The binder covers a patch of helices and loops on reactive intermediate/imine deaminase from Vibrionaceae, where hydrophobic side chains lie among polar and charged ones. It is a 66-residue minibinder that meets this surface with its strands and loops.

Target sequence: MKVDVVFADSAPKAVGCYCHMAVIGNTGYISGQLPLDPISMKIEGETAKEQAIQSLNNLQAILNENGLSKESVAKTVIYLKYISDFSEVNEIYSSFFGSHTPARSCFSVQALPMNALVEIEAIVAI

Starting binder: DNVERYYLKFTIEFEGETYNVSAYVYIKDDELTFTFNLEMDDVVFFPDGDAEVEAIVREVIEEILQ

Here is the predicted structure of the unmutated complex.
Amino acid sequence: MKVDVVFADSAPKAVGCYCHMAVIGNTGYISGQLPLDPISMKIEGETAKEQAIQSLNNLQAILNENGLSKESVAKTVIYLKYISDFSEVNEIYSSFFGSHTPARSCFSVQALPMNALVEIEAIVAI
Amino acid sequence: DNVERYYLKFTIEFEGETYNVSAYVYIKDDELTFTFNLEMDDVVFFPDGDAEVEAIVREVIEEILQ
Repeated sequence: MKVDVVFADSAPKAVGCYCHMAVIGNTGYISGQLPLDPISMKIEGETAKEQAIQSLNNLQAILNENGLSKESVAKTVIYLKYISDFSEVNEIYSSFFGSHTPARSCFSVQALPMNALVEIEAIVAI
Repeated sequence: DNVERYYLKFTIEFEGETYNVSAYVYIKDDELTFTFNLEMDDVVFFPDGDAEVEAIVREVIEEILQ
């Protein structure tokens, strides 16, 4: 079984040694989405709420380019700079997924790239 | 790459309410796609997949980019 790599034009450019999604069998592994504006390549938003909106928009762009929906998401991991931001980020996350409830891990980390407050990765059914 | 990219902010009227729209628009091979969210009174909505809302948003995007 071979791994296919996928790049999305409407998500922040994948600069470096990674892709937007890696596919094996019927499973896609979407790279963690920093809250980058896909045009400027800068962190969008000053708050964790604003940054979560951008990370989820970037995730949605990858889903759209691959003919997937939010209901295709089986698991997410939410990385936070500060665990105190969980409630605010969870509100945005819940609005994004609606009645769909992926498996989820959420925890805080020492640092995220580019001083981001939020990063969100997803595993999807294809 | 051969992709045009735009970030647009505008308002729409839907079911008697005014929503702020933030949209990322991508044009490749004459195909326009976008992601967006709506905001009203500090509440954010992600109505991707709602064909009626998407059609309203697409119409405004196309008008702006003409």

All structures and outcomes here come from computation, not from measurements at the bench. Edits are always to the binder, and each mutant is compared with the parent sequence, the best design up to that point.

## Mutant 1: V44→L

Problem: Should V44→L be considered a gain-of-binding edit?

Solution: No, predicted binding falls sharply. On the binder's fourth strand, V44 rests against target I53 and I92, and its backbone hydrogen-bonds to target S95. With leucine, the binder cannot be placed reliably, which suggests there is little room for a longer side chain.

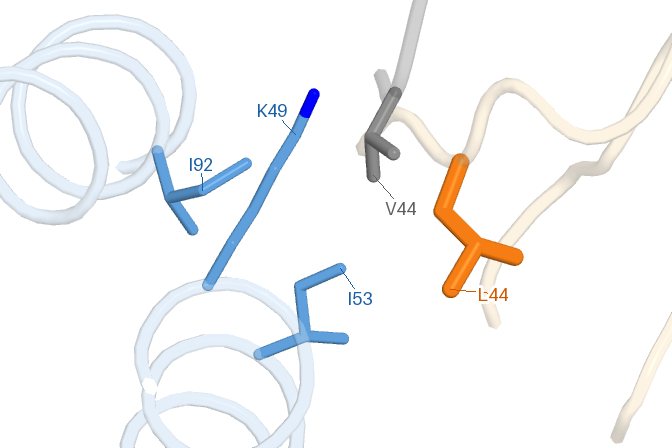
V44→L, with the old side chain in gray, the new one in orange, and target K49, I53 and I92 in blue. These views use one predicted model apiece and draw its polar contacts as dashes; the text follows the consensus of the predictions, so the two can differ.

## Mutant 2: F45→N and D48→Y

Problem: True or false: F45→N with D48→Y changes binding very little.

Solution: False; modelled binding deteriorates. Binder position 45 still only grazes target S95, and tyrosine at loop position 48 meets target Q60 as aspartate does. Elsewhere, target K13 gains a salt bridge to binder D1 but also lies near binder R5. That repulsion may contribute, though neither edit is tested alone.

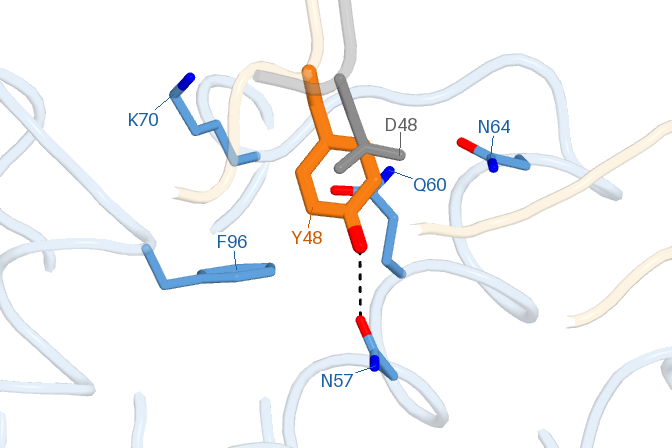
D48→Y with target Q60, N64 and K70.

## Mutant 3: Y24→W and Y26→R

Problem: What is the expected affinity change for Y24→W with Y26→R?

Solution: A large decrease. On the second strand, Y24 hydrogen-bonds to target D37 and Q54 and lies against target P38 and I39, while binder Y26 touches target S10. The mutant has no dependable bound structure. Losing the Y24 hydroxyl is a plausible cause, but the arginine could also be responsible.

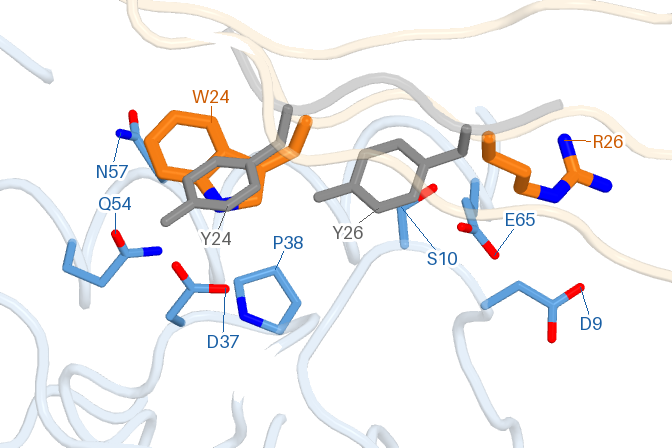
Y24→W and Y26→R with target S10, D37, P38 and Q54.

## Mutant 4: Y26→L and D48→H

Problem: Is binding impaired by Y26→L with D48→H?

Solution: Not at all; it is predicted to improve, and both edits carry forward. Leucine keeps the contact with target S10 and adds target D9, while histidine stays against target Q60. Binder D1 also no longer sits near the like-charged target D9. Better packing and less repulsion may both help, but the two edits cannot be separated.

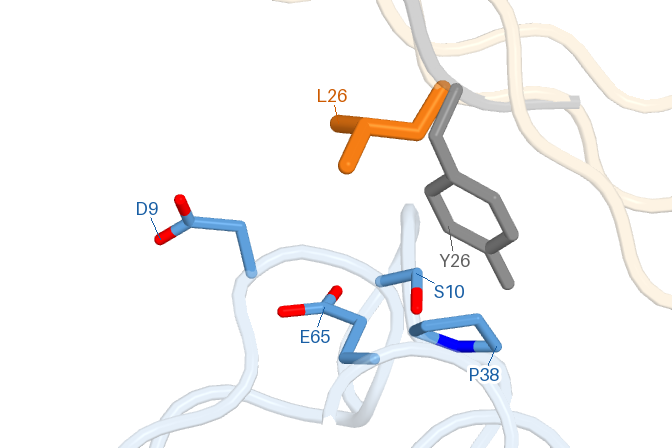
Y26→L with target D9 and S10.

## Mutant 5: Y7→R and N37→S

Problem: Is binding enhanced by Y7→R with N37→S?

Solution: Yes, computed binding is enhanced, and both edits join the parent sequence. On the first strand, Y7 only brushes target I39, whereas arginine forms salt bridges with the acidic target residues D37 and E44. On the third strand, serine keeps asparagine's faint contact with target I53, and binder T35 gains a hydrogen bond to target N57. Charge pairing is a likely contributor, though it is not isolated.

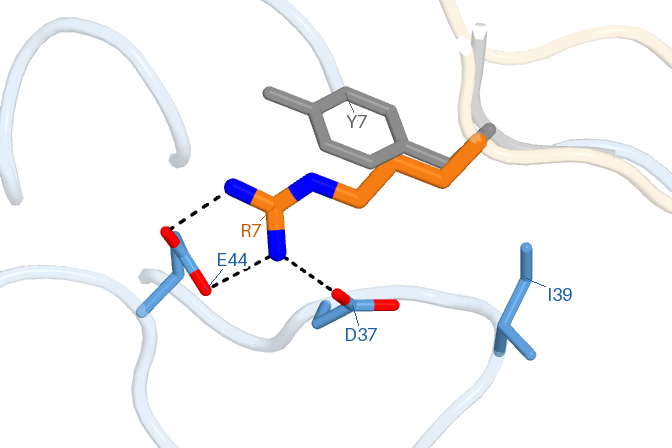
Y7→R with target D37, I39 and E44.

## Mutant 6: R7→Y and H48→D

Problem: What does R7→Y with H48→D do to affinity?

Solution: It lowers predicted affinity greatly. In the parent sequence, R7 pairs with target D37 and E44, and binder H48 now hydrogen-bonds to target Q60. Reverting both leaves no convincing bound arrangement, so one or both sets of polar contacts probably matter.

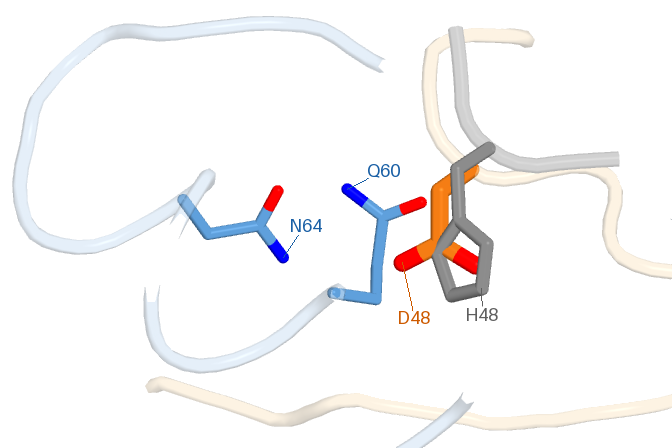
H48→D with target Q60 and N64.

## Mutant 7: Y6→L and D42→W

Problem: Does Y6→L with D42→W count as a gain-of-binding mutant?

Solution: No, it is predicted to bind far more weakly. Binder position 6 still skims target I39, and loop position 42 keeps its backbone hydrogen bond to target K49. These contacts do not explain the loss, although removing a negative charge near that lysine could play a part.

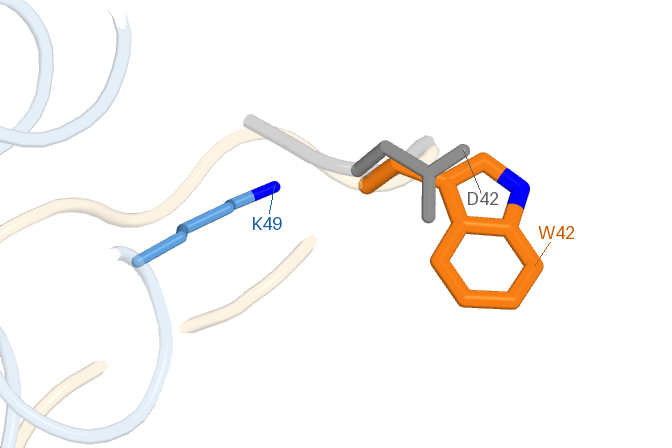
D42→W with target K49.

## Mutant 8: I27→L and H48→D

Problem: True or false: I27→L with H48→D makes little difference to binding.

Solution: False; computed binding weakens. Binder position 27 has no lasting contact with the target in either form. Aspartate still touches target Q60 but lacks histidine's hydrogen bond to it. That may explain the decline, though an effect of leucine on the fold cannot be excluded.

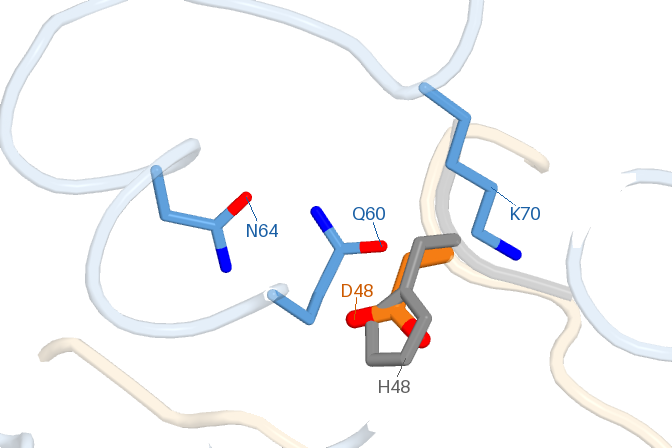
H48→D with target Q60, N64 and K70.

## Mutant 9: S37→H

Problem: What affinity change is expected from S37→H?

Solution: An increase, and the edit is kept. Serine scarcely reaches target I53, while histidine settles against it. As the only edit, it earns the credit, probably because its ring covers hydrophobic surface that the smaller side chain leaves open.

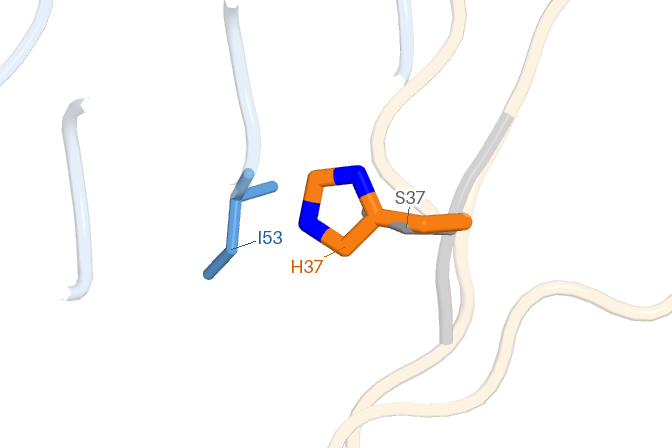
S37→H with target I53.

## Mutant 10: E31→T

Problem: Is binding impaired by E31→T?

Solution: No, predicted binding is preserved. Neither residue at this third-strand position makes steady contact with the target, and the parent sequence stays as it is.

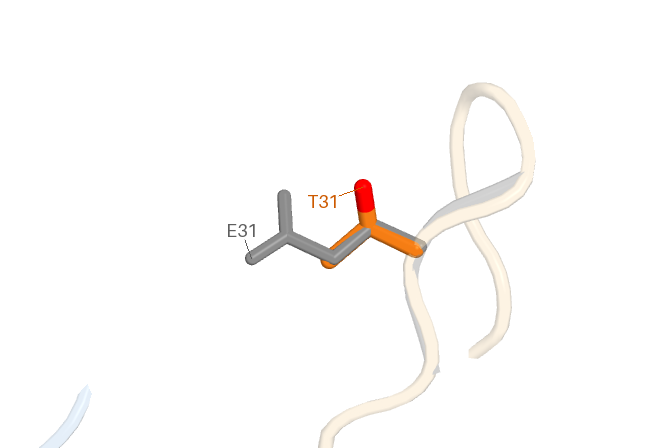
E31→T, with no target residue close enough to draw.

## Mutant 11: V43→E

Problem: Does V43→E enhance binding?

Solution: No, modelled binding is essentially unaltered, and the edit is dropped. Although next to binder V44, position 43 does not engage the target, which may be why it tolerates a charge.

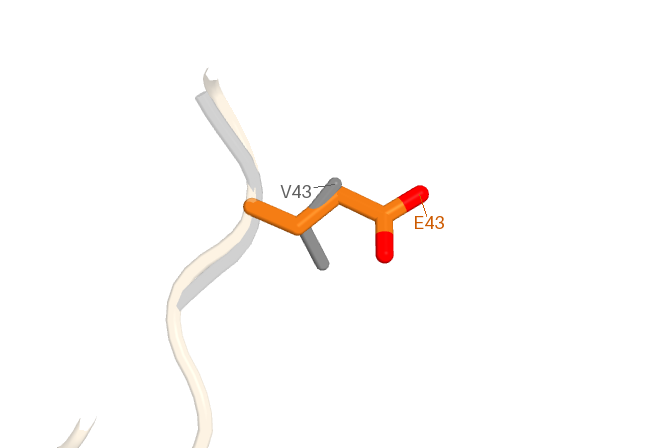
V43→E, with no target residue in drawing range.

## Mutant 12: V3→E and V43→E

Problem: What does V3→E with V43→E do to affinity?

Solution: It leaves predicted affinity about the same, and neither edit is kept. Binder V3 touches target D9 in the starting design, but by now neither edited position holds a target contact. Binder T35 loses its contact with target Q60 at no evident cost.

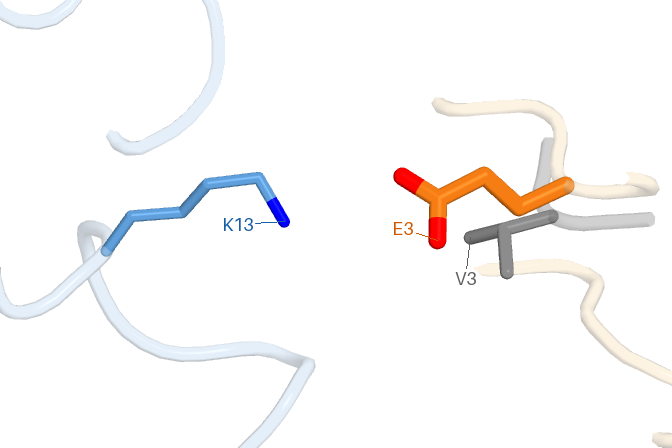
V3→E with target K13.

## Mutant 13: F36→M and F46→Y

Problem: Should F36→M with F46→Y be considered a gain-of-binding mutant?

Solution: No, the predicted loss is large. Binder F46 nestles among target I53, I92, S95 and F96, with a backbone hydrogen bond to target K70. Of these contacts, tyrosine keeps only F96, and it hydrogen-bonds to the backbone of target I53 instead. Its hydroxyl seems ill suited to this mostly hydrophobic pocket. Binder position 36 grazes target N57 either way, though methionine could affect the fold.

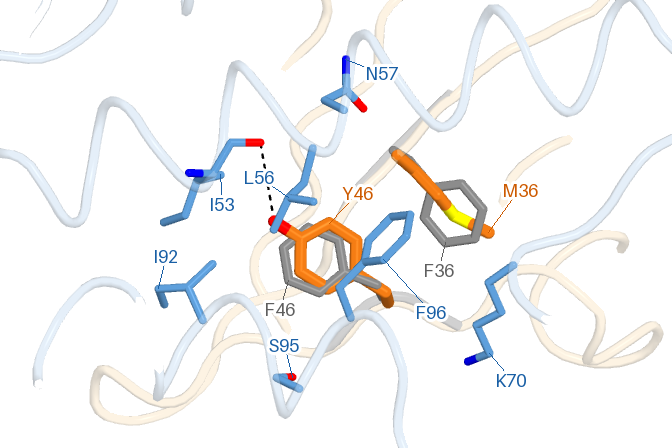
F46→Y and F36→M with target I53, N57, I92 and F96.

## Mutant 14: T35→Y

Problem: True or false: T35→Y changes binding very little.

Solution: False; modelled binding deteriorates severely. On the third strand, threonine fits against target Q60 and A61. Tyrosine keeps A61, loses Q60, and reaches target N57 and S10, hydrogen-bonding to the latter's backbone. Despite these new contacts, the ring may be too bulky for the surfaces to sit well together.

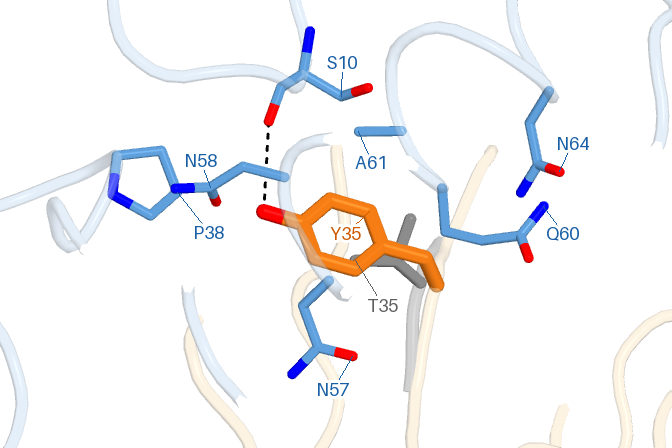
T35→Y with target S10, N57, Q60 and A61.

## Mutant 15: V3→E and E31→T

Problem: What is the expected affinity change for V3→E with E31→T?

Solution: None to speak of, so the parent sequence stands. Neither strand position makes a persistent target contact before or after editing.

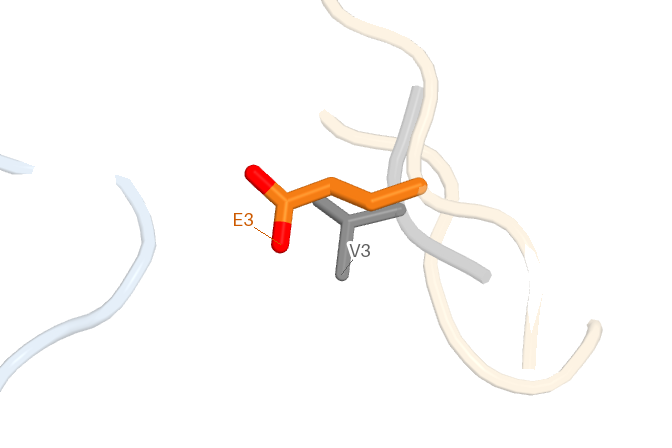
V3→E, with no target residue near enough to show.

## Mutant 16: D30→G and V43→E

Problem: Does D30→G with V43→E impair binding?

Solution: No, computed binding holds steady, and neither edit carries forward. A binder loop loses a charge and a strand gains one, but neither site engages the target.

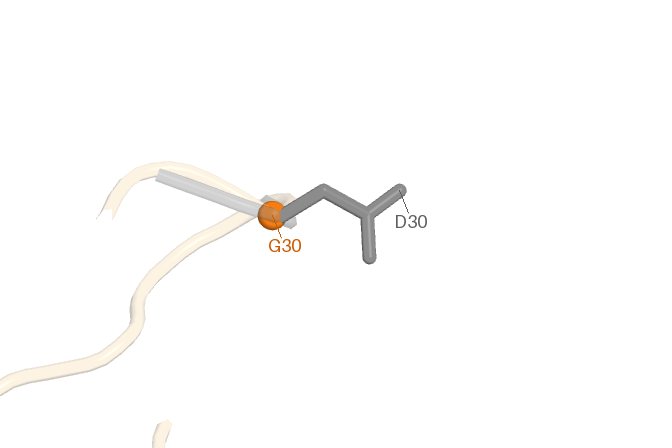
D30→G, with no target residue close enough to appear.

## Mutant 17: T35→L and V44→A

Problem: Is binding enhanced by T35→L with V44→A?

Solution: No, it is predicted to be greatly diminished. Leucine adds target N57 to threonine's contacts, while alanine keeps target I53 and the backbone bond to target S95 but no longer reaches target I92. Binder L26 also loses target S10. Crowding at binder position 35, a gap at 44, or both could be responsible.

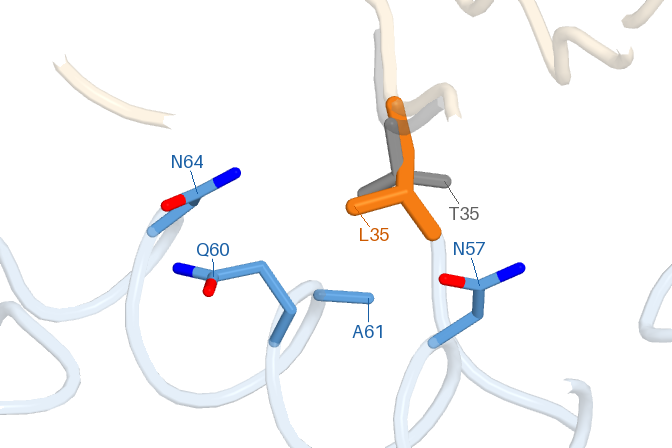
T35→L with target N57, Q60 and A61.

## Mutant 18: V53→I

Problem: What does the binder edit V53→I do to affinity?

Solution: It leaves expected affinity essentially unchanged and is not kept. This position lies in the binder's helix, where neither side chain has a stable target contact.

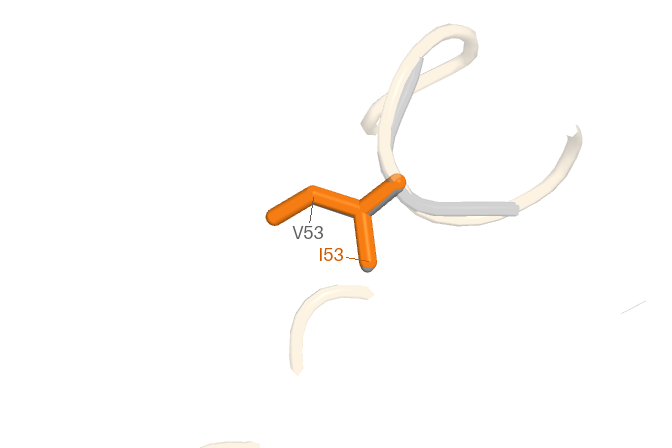
Binder V53→I, with no target residue near enough to draw.

## What this target wants

The best design is mutant 9, which differs from the start by Y7→R, Y26→L, N37→H and D48→H. It is predicted to bind far better than the starting binder, with a confidently modelled interface.

Final binder: DNVERYRLKFTIEFEGETYNVSAYVLIKDDELTFTFHLEMDDVVFFPHGDAEVEAIVREVIEEILQ

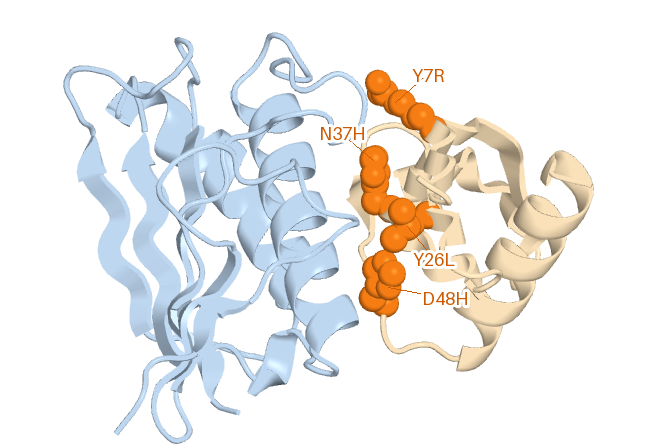
The final complex, with the target in pale blue, the binder in pale orange, and side chains that differ from the start as orange spheres.

The predictions favor a close fit on the hydrophobic patch formed by target I53, I92 and F96. The binder supplies it with valine at 44, phenylalanine at 46 and a histidine ring at 37. Against target Q60 and A61, they favor compact threonine at binder position 35, with binder H48 also resting on Q60.

On the target's loops, the favored design offers positive charge and hydrogen bonds. Binder R7 pairs with target D37 and E44, binder K28 and R5 hold target D9, and binder Y24 bonds to target D37 and the helical Q54. Binder L26 adds packing against target D9 and S10.

The predictions argue most directly against enlarging binder V44 to leucine or T35 to tyrosine. Paired edits also suggest avoiding alanine at 44, tyrosine at 46, aspartate at 48, and tryptophan at 24 or 42. The edits tried at binder positions 3, 30, 31, 43 and 53 make little predicted difference.